# Reshaping a helical minibinder against a Paenibacillus DUF1854 protein

The target, a DUF1854 domain-containing protein from Paenibacillus: MPNPYESGGFPEGGDPFDILLLEADKCRFQRTEGGLLLLSCDGRDHEEVLVFRTFPFSEPDRYISIRTKEGEEIGIIADLRQLDDASRQELEKELHLRYLLPRVEAIRSIRQKTSGWQWDIVTQFGPERLQLPNLHEHVFRQGEDRLLLVDTGERRLEVASIRKLDPASFKQLRKIF

The starting binder, 70 residues long: GYSLKELIEFVQIKLQKLNPTEVIKQIEDFIVEEAKTANEKELKKLLKNSRKLFKIVKKEKEKREKEKKQ

The two are predicted to dock like this:
């Protein structure tokens, strides 16, 4: 699973000097009936591509890294707005899915383990288990009433309101405050 | 601008006082600001430098996680 906070440009086997800025007006992104994202760019076809934000914090819609399924970077789209509307919409859907901010609706348990902290939670997408090596780098208070969680895959999750958590969830959260 | 060596030293100093995720955000903010006025050659260099800097932070993050498991 690609890490949303990891910088783009990660085929480790690729030459770091081989950055290709793709000509967006020559690229078409399409989706198969099975949900795979296709790229046709400047006469070359790719049957499945993955998309990553190079700067997910600062510029989520610029410098989008386009990679093969194996992780090799095909190139970078400098700005999503340069794509035709159909292509842009498909990339936006894919980025939304990858970087969706799941909301924590319940906290079933927070347990300290040998390797860090295990959180069993429920999001709007169902139950999940997070492995957080430490709290200082993975749990961020946002104002007085929100938390941002960043798991080991660096996916972000949100507790939208601590005060609105059910009592059992709040009791679990109190273990670490 | 700054050389890669200077950027690495800056990142290492920041890692002494900040968590790796915050350092990543500061790297992003710096690179994005520099990219606003970069030509294509400069932009490619900024992107390459950002990859190297993020790799340094990732290594430090993994090191801290291993130390927590001790």
């Amino acid at each position: 699973m690609p890490n949303p906070y990891e910088s783009g440009g990660f085929p480790e086997g690729g030459d770091p000097f081989d950055i290709l800025l793709l000509e967006a007006d020559k690229c078409r992104f399409q989706r198969t009936e099975g949900g795979l994202l296709l790229l046709s760019c400047d006469g070359r076809d790719h049957e499945e591509v993955l998309v990553f934000r190079t700067f997910p914090f600062s510029e989520p819609d610029r410098y989008i890294s386009i990679r093969t399924k194996e992780g090799e970077e095909i190139g970078i789209i400098a700005d999503l707005r340069q794509l035709d509307d159909a292509s842009r919409q498909e990339l936006e859907k894919e980025l939304h899915l990858r970087y969706l901010l799941p909301r924590v609706e319940a906290i079933r348990s927070i347990r300290q383990k040998t390797s860090g902290w295990q959180w069993d939670i429920v999001t709007q997408f169902g139950p999940e288990r997070l492995q957080l090596p430490n709290l200082h780098e993975h749990v961020f208070r946002q104002g007085e009433d929100r938390l941002l969680l960043v798991d080991t895959g660096e996916r972000r999750l949100e507790v939208a309101s601590i005060r609105k958590l059910d009592p059992a969830s709040f009791k679990q959260l109190r273990k670490i405050f | 601008g700054y050389s890669l060596k200077e950027l690495i030293e800056f990142v290492q100093i920041k890692l002494q006082k900040l968590n790796p995720t915050e350092v990543i955000k500061q790297i992003e903010d710096f690179i994005v600001e520099e990219a606003k006025t970069a030509n294509e050659k400069e932009l490619k260099k900024l992107l390459k430098n950002s990859r190297k800097l993020f790799k340094i932070v990732k290594k430090e993050k993994e090191k801290r996680e291993k130390e927590k498991k001790q």

In the starting model, binder helix 2 lay against target F55 and F57, with binder E28 hydrogen-bonding to the target loop at F57 and S58. Helix 3 also reached F55 and covered target I19, L21 and Y63, while binder R51 formed a salt bridge with target E73.

All structures here were predicted, and each verdict on binding came from scoring a modelled interface, with nothing measured. Swaps always refer to the binder. Each candidate was compared with the parent sequence, meaning the best design up to that point.

## The middle of helix 3

The first candidate combined R51L and F54A, and it came out far behind in the prediction. Binder R51 had touched target I19 and paired with E73, while binder F54 had rested against target F55. Leucine cannot form a salt bridge and alanine has no ring, so either loss could have mattered. The candidate could not be placed reliably on the target.

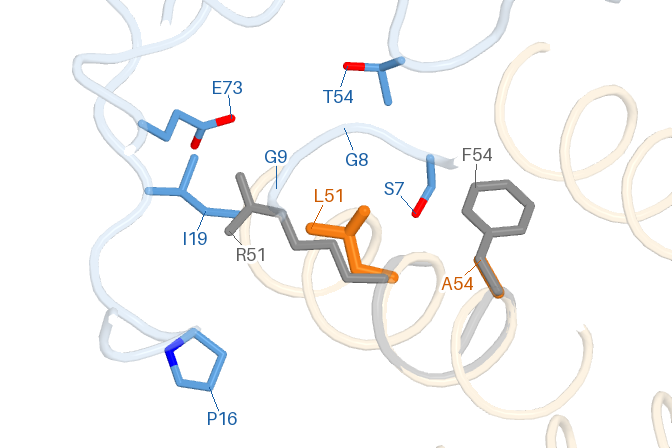
R51L and F54A near target I19, T54 and E73, with old side chains gray, new ones orange and target residues blue. Throughout, dashed lines are the polar contacts of just the one model drawn; some don't hold up in repeat predictions, and the text doesn't count them.

L47Y, R51A and K61D together also scored far below the parent sequence, again without a trustworthy pose. Binder L47 had sat against target I19 and F55, where tyrosine may have been too bulky, and R51A removed the charge facing target E73. Binder K61 had held no lasting contact. The swaps' separate effects remained unknown.

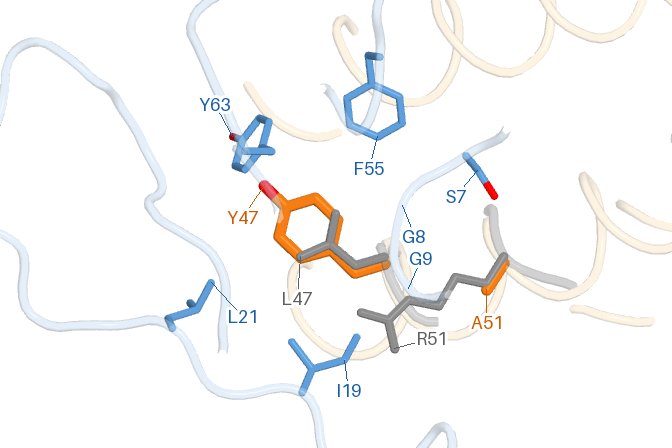
L47Y and R51A among target I19, L21, F55 and Y63.

Pairing S50V with K58N was predicted to be damaging. Binder S50 had touched target F55, and binder K58 had formed a salt bridge with target E6. Valine brings a branched side chain that helices accommodate less readily, and asparagine gives up the charge. Either might have contributed, but the modelled complex was too uncertain to show new contacts.

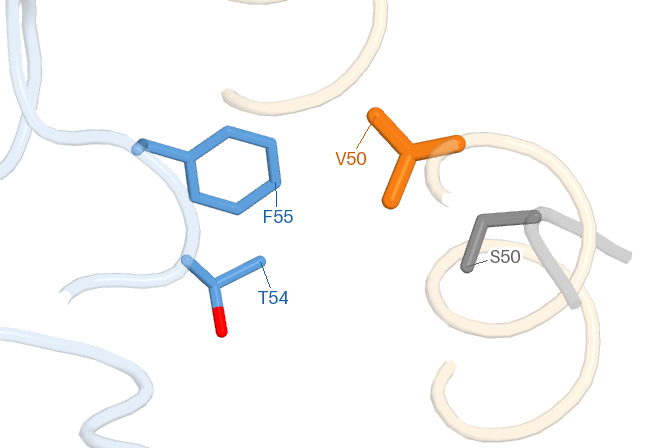
S50V beside target T54 and F55.

## The loop and the start of helix 2

K25R with K68A scored level with the parent sequence, which was retained. Arginine at binder position 25 kept lysine's contact with target F57 and also reached F140, while position 68 had no steady partner before or after. The pose shifted, and binder R51 picked up target F10. These added contacts brought no clear predicted benefit.

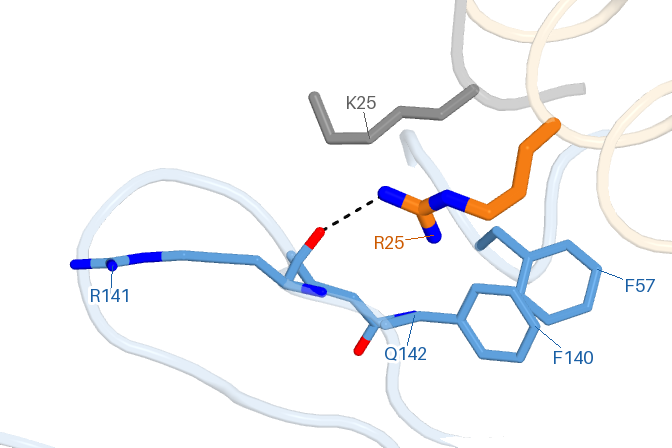
K25R near target F57, F140 and Q142.

The candidate carrying N19A and E65K came out ahead in the prediction and became the parent sequence. In the binder loop, N19 had made no lasting contact, whereas alanine settled against target E137. Position 65 stayed clear of the target with either charge. The smaller loop residue may have allowed a closer approach, though the charge reversal could also have helped.

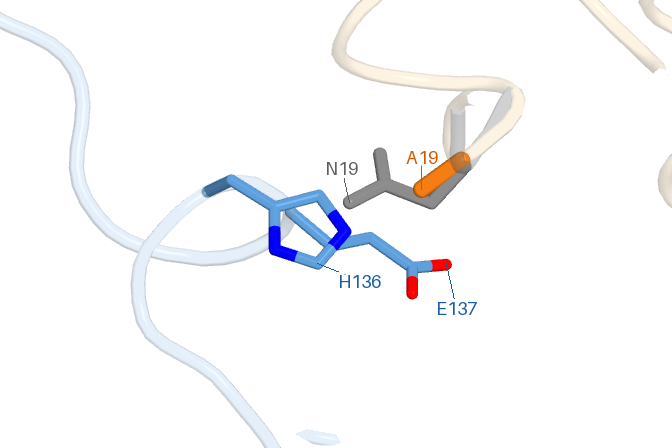
N19A next to target H136 and E137.

## Around target F55 and I19

L47A, tested alone, was far inferior by the score. In the parent sequence, this leucine touched target I19, F55 and Y63, and with alanine no dependable pose emerged. A methyl group probably left too much empty space among those side chains, suggesting that position 47 needed substantial hydrophobic bulk.

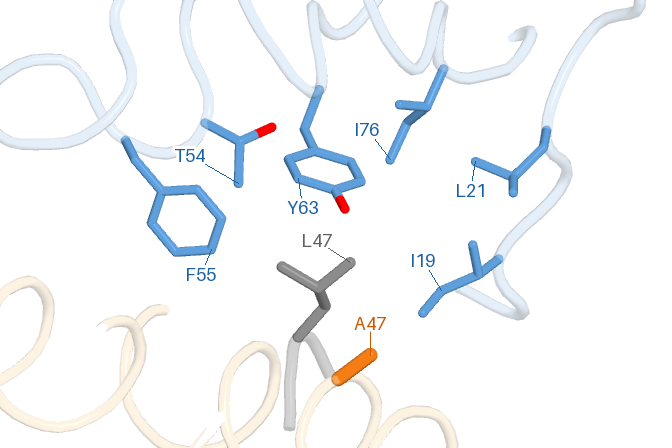
L47A among target I19, L21, F55, Y63 and I76.

A35I was predicted to be advantageous and was carried forward. The binder's alanine had only grazed target Y63, but isoleucine reached both Y63 and F55, plausibly filling a gap beside these rings. Elsewhere, binder K65 gained a salt bridge with target E154, and binder S50 lost touch with F55. As the only swap, A35I could take the credit.

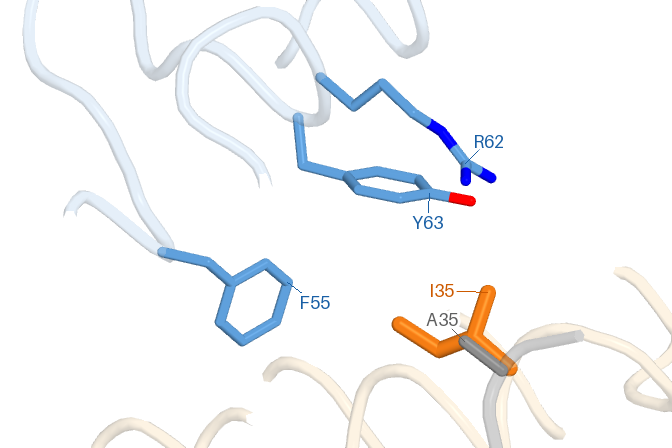
A35I beside target F55, R62 and Y63.

K25M with R51K fell far below the new parent sequence in score and gave no reliable complex. Binder K25 had lain against target F57, a contact methionine could in principle preserve. Lysine at position 51 kept the positive charge but lacked arginine's reach and flat guanidinium group, which may have mattered for pairing with target E73. Every replacement of R51 had fared badly, although always alongside other swaps.

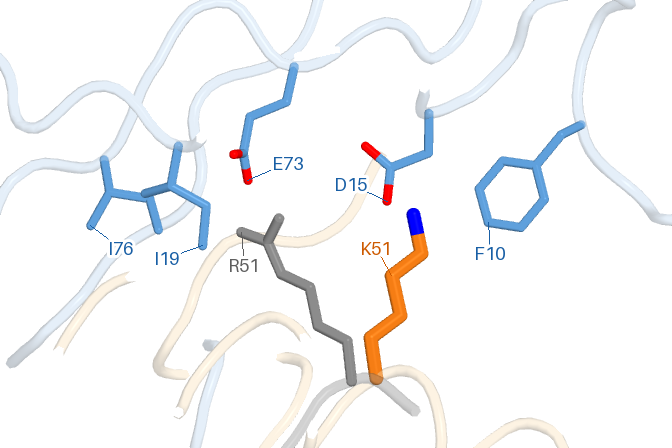
R51K near target F10, I19, E73 and I76.

Combining E28W and K65Q was predicted to be severely damaging, leaving the binder's placement uncertain. Binder E28 had touched target F55 and F57 and hydrogen-bonded to the backbone of F57 and S58, as well as to the S58 side chain. Tryptophan is much larger and cannot accept hydrogen bonds as a carboxylate does. That seemed the likelier problem, but K65Q also removed the salt bridge to target E154.

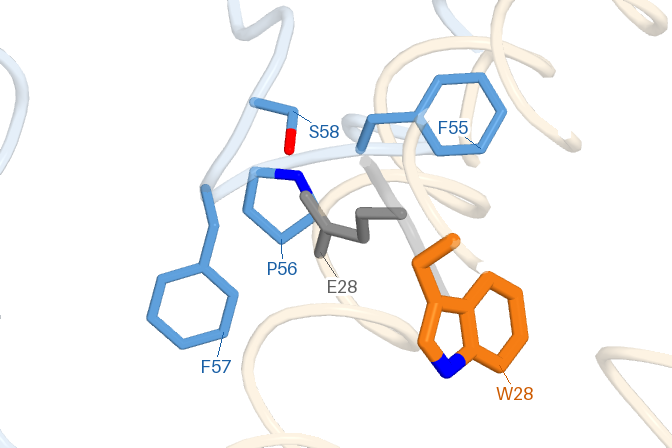
E28W against target F55, P56, F57 and S58.

On its own, F54A came out behind in the prediction. The binder's phenylalanine had leaned on target F55, whereas alanine made no steady contact, and the salt bridge from binder K65 to target E154 disappeared too. The ring therefore appeared useful. This setback was milder than that of R51L with F54A, hinting that R51L had added damage, although the parent sequences differed.

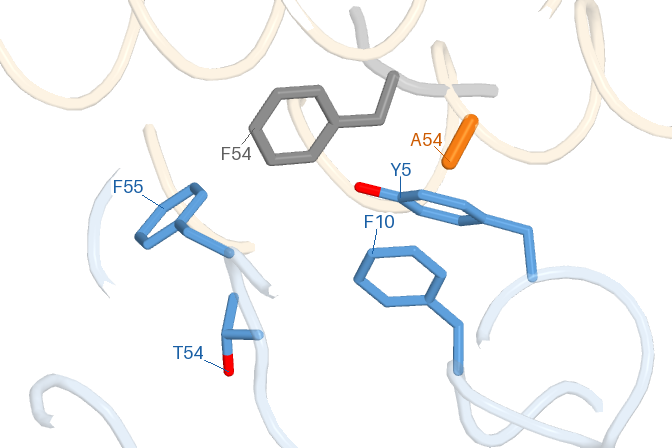
F54A near target F10, T54 and F55.

K48R was predicted to be tolerated, with no real gain, and was not adopted. Binder K48 had formed a salt bridge with target D18 and touched I19. Arginine kept I19 but exchanged the salt bridge for contact with target F17, so either long, basic side chain seemed to serve.

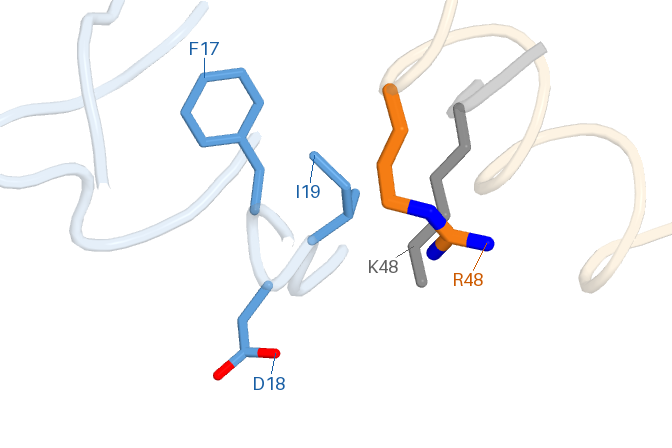
K48R alongside target F17, D18 and I19.

V32L and I35Y together proved far inferior by the score. Binder V32 had fitted against target F55 and E59, and binder I35 against F55 and Y63. Enlarging neighbours on the same helix face may have overfilled the space that isoleucine had occupied well. With no credible pose, crowding remained an inference.

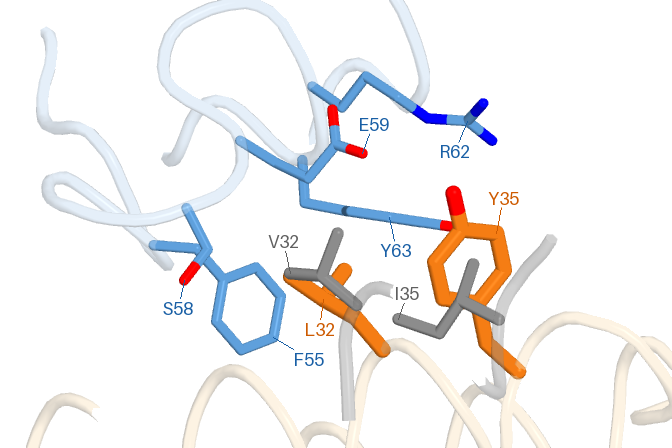
V32L and I35Y near target F55, E59, R62 and Y63.

## Across the site, from target Y63 to E154

K25V with L47I scored above the parent sequence and replaced it. Valine at binder position 25 maintained contact with target F57. Isoleucine at 47 kept target I19 and Y63 but traded F55 for I76, changing shape while preserving hydrophobic volume. Binder E22 also reached target F140, while binder R51 came close to the similarly charged target R67. Neither swap could be credited separately.

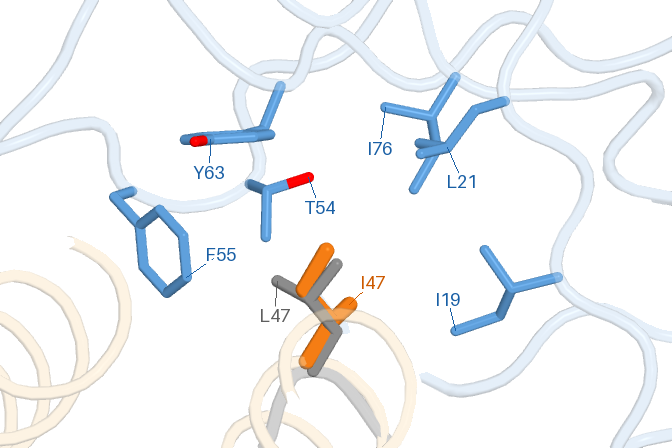
L47I among target I19, F55, Y63 and I76.

A19R and K61M put the next candidate far behind in the prediction, with no convincing binding position. By then, binder A19 touched target E137 and F140, and binder K61 formed a salt bridge with target E154. Arginine might have been expected to suit the nearby glutamate, but it may have fitted poorly, and methionine could not preserve the salt bridge.

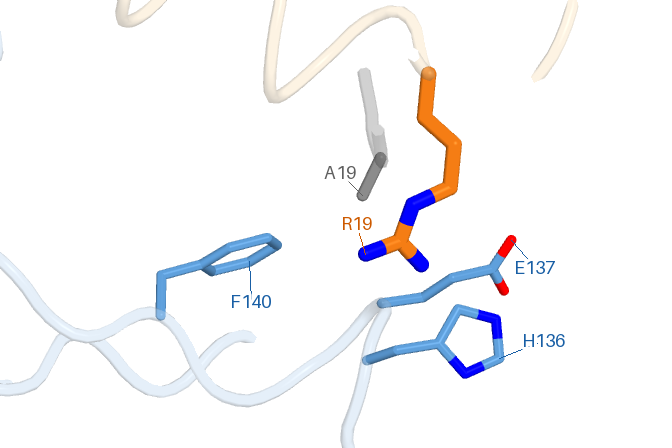
A19R near target H136, E137 and F140.

T21I left the score essentially unchanged, and threonine stayed. Binder T21 had touched target F57 and F140, while isoleucine retained only F57. Elsewhere, binder K58 gained a salt bridge with target E12. A more hydrophobic side chain offered no predicted advantage here, despite the aromatic surroundings.

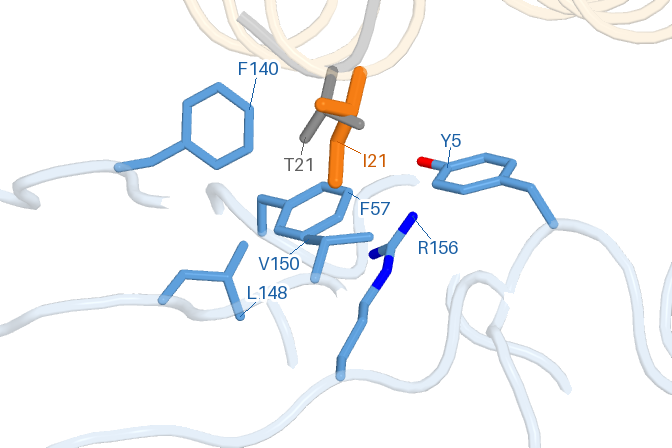
T21I near target F57, F140, L148 and V150.

F54Y with K68R scored far below the parent sequence. Tyrosine at binder position 54 formed a hydrogen bond to the backbone of target T54 but lost phenylalanine's contact with F55. Binder K68 had paired with target E137, whereas arginine found no steady partner. Both swaps looked conservative, yet each gave up a contact, and the new hydrogen bond apparently did not compensate.

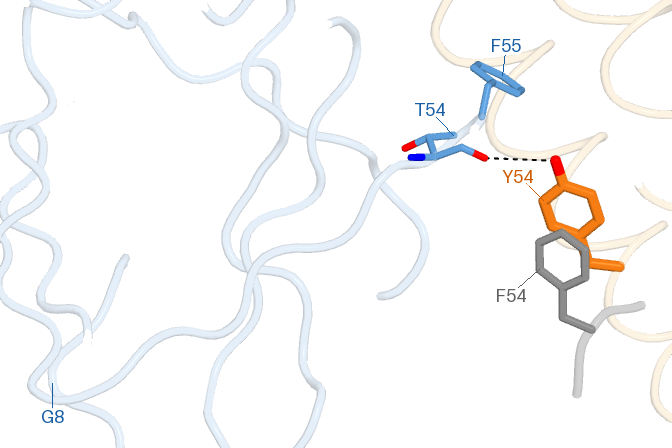
F54Y beside target G8, T54 and F55.

The combination of Q12N, A19M and V25M was superior by the score and became the parent sequence. Binder position 12 remained away from the target. Binder M19 lay against target H138, T152 and E154 in place of alanine's E137 and F140, and binder M25 extended beyond target F57 to F140 and L148. Binder P20 met target E154, and binder T21 touched target V150 and made a backbone hydrogen bond with E154, though binder D29 lost its bond to target S58.

The flexible methionines probably helped spread the interface over this patch, but their contributions were not separated. Methionine's presence at 25 here also pointed toward R51K as the trouble in the earlier K25M and R51K pair.

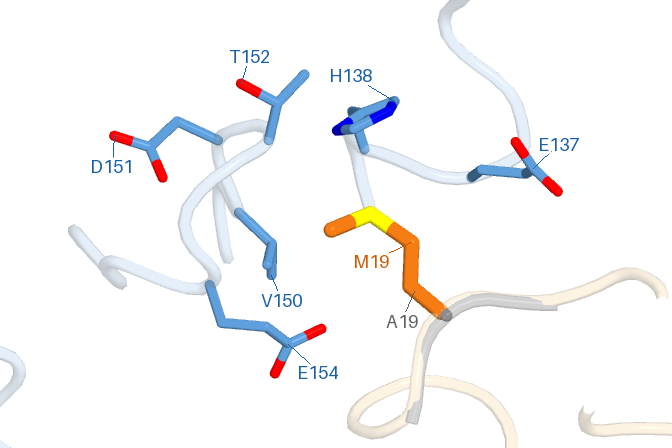
A19M near target H138, V150, T152 and E154.

L43F, K58E, K65E and K68R together came out ahead in the prediction and were kept. Binder L43 had touched target Y63, and phenylalanine added target L21, which binder E40 ceased to touch. Binder R68 preserved lysine's hydrogen bond to the backbone of target T152 and added contact with G153. Positions 58 and 65 had no steady partners before or after, while binder I47 regained target F55 and released I76.

The larger ring at 43 offered a plausible explanation, though no candidate isolated it. The inclusion of K68R suggested that F54Y had been the more harmful half of their earlier pairing, albeit in a different background.

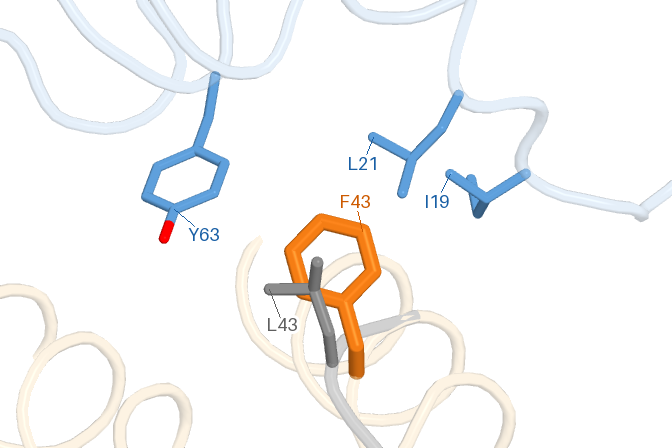
L43F beside target I19, L21 and Y63.

## The whole interface

That candidate was the best overall, scoring far above the starting binder with a confidently predicted interface. It carried Q12N, N19M, K25M, A35I, L43F, L47I, K58E and K68R, while position 65 had returned to glutamate.

Its sequence: GYSLKELIEFVNIKLQKLMPTEVIMQIEDFIVEEIKTANEKEFKKLIKNSRKLFKIVEKEKEKREKERKQ

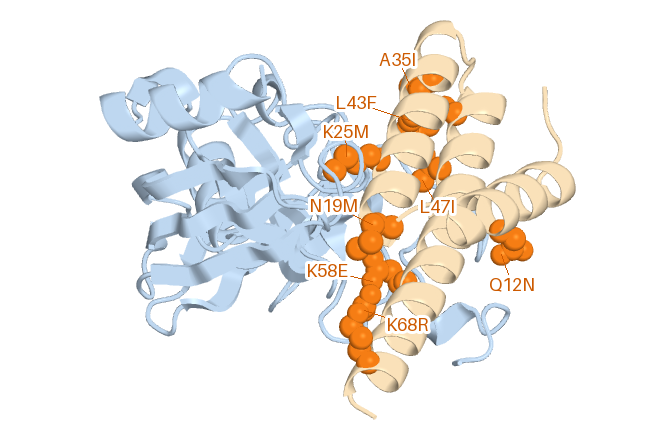
The final complex, with the target pale blue, the binder pale orange and side chains that differ from the start shown as orange spheres.

The predictions favored a well-fitted hydrophobic surface around target F55, I19 and Y63, supplied by binder I31, V32, I35, F43, I47 and F54. Single swaps gave the firmest evidence: isoleucine scored above alanine at 35, and cutting position 47 or 54 back to alanine was predicted to be damaging. Tyrosine at 35, 47 or 54 appeared only in poorly scoring combinations, so it looked like a risky way to add bulk.

They also favored keeping binder E28 as a hydrogen-bond acceptor for the target loop at F57 and S58, and binder R51 opposite target E73, although neither was changed alone. Binder position 48 accepted lysine or arginine.

Toward the edge, the best-scoring designs placed methionine at binder position 25 against target F57, F140 and L148, and at 19 against H138, T152 and E154. Binder T21 ended up hydrogen-bonding to target E154 and R156. Peripheral salt bridges came and went with little consistent relation to the outcome. Overall, the predictions favored preserving the central polar anchors and extending nonpolar contact, while avoiding both cavities and crowding around target F55.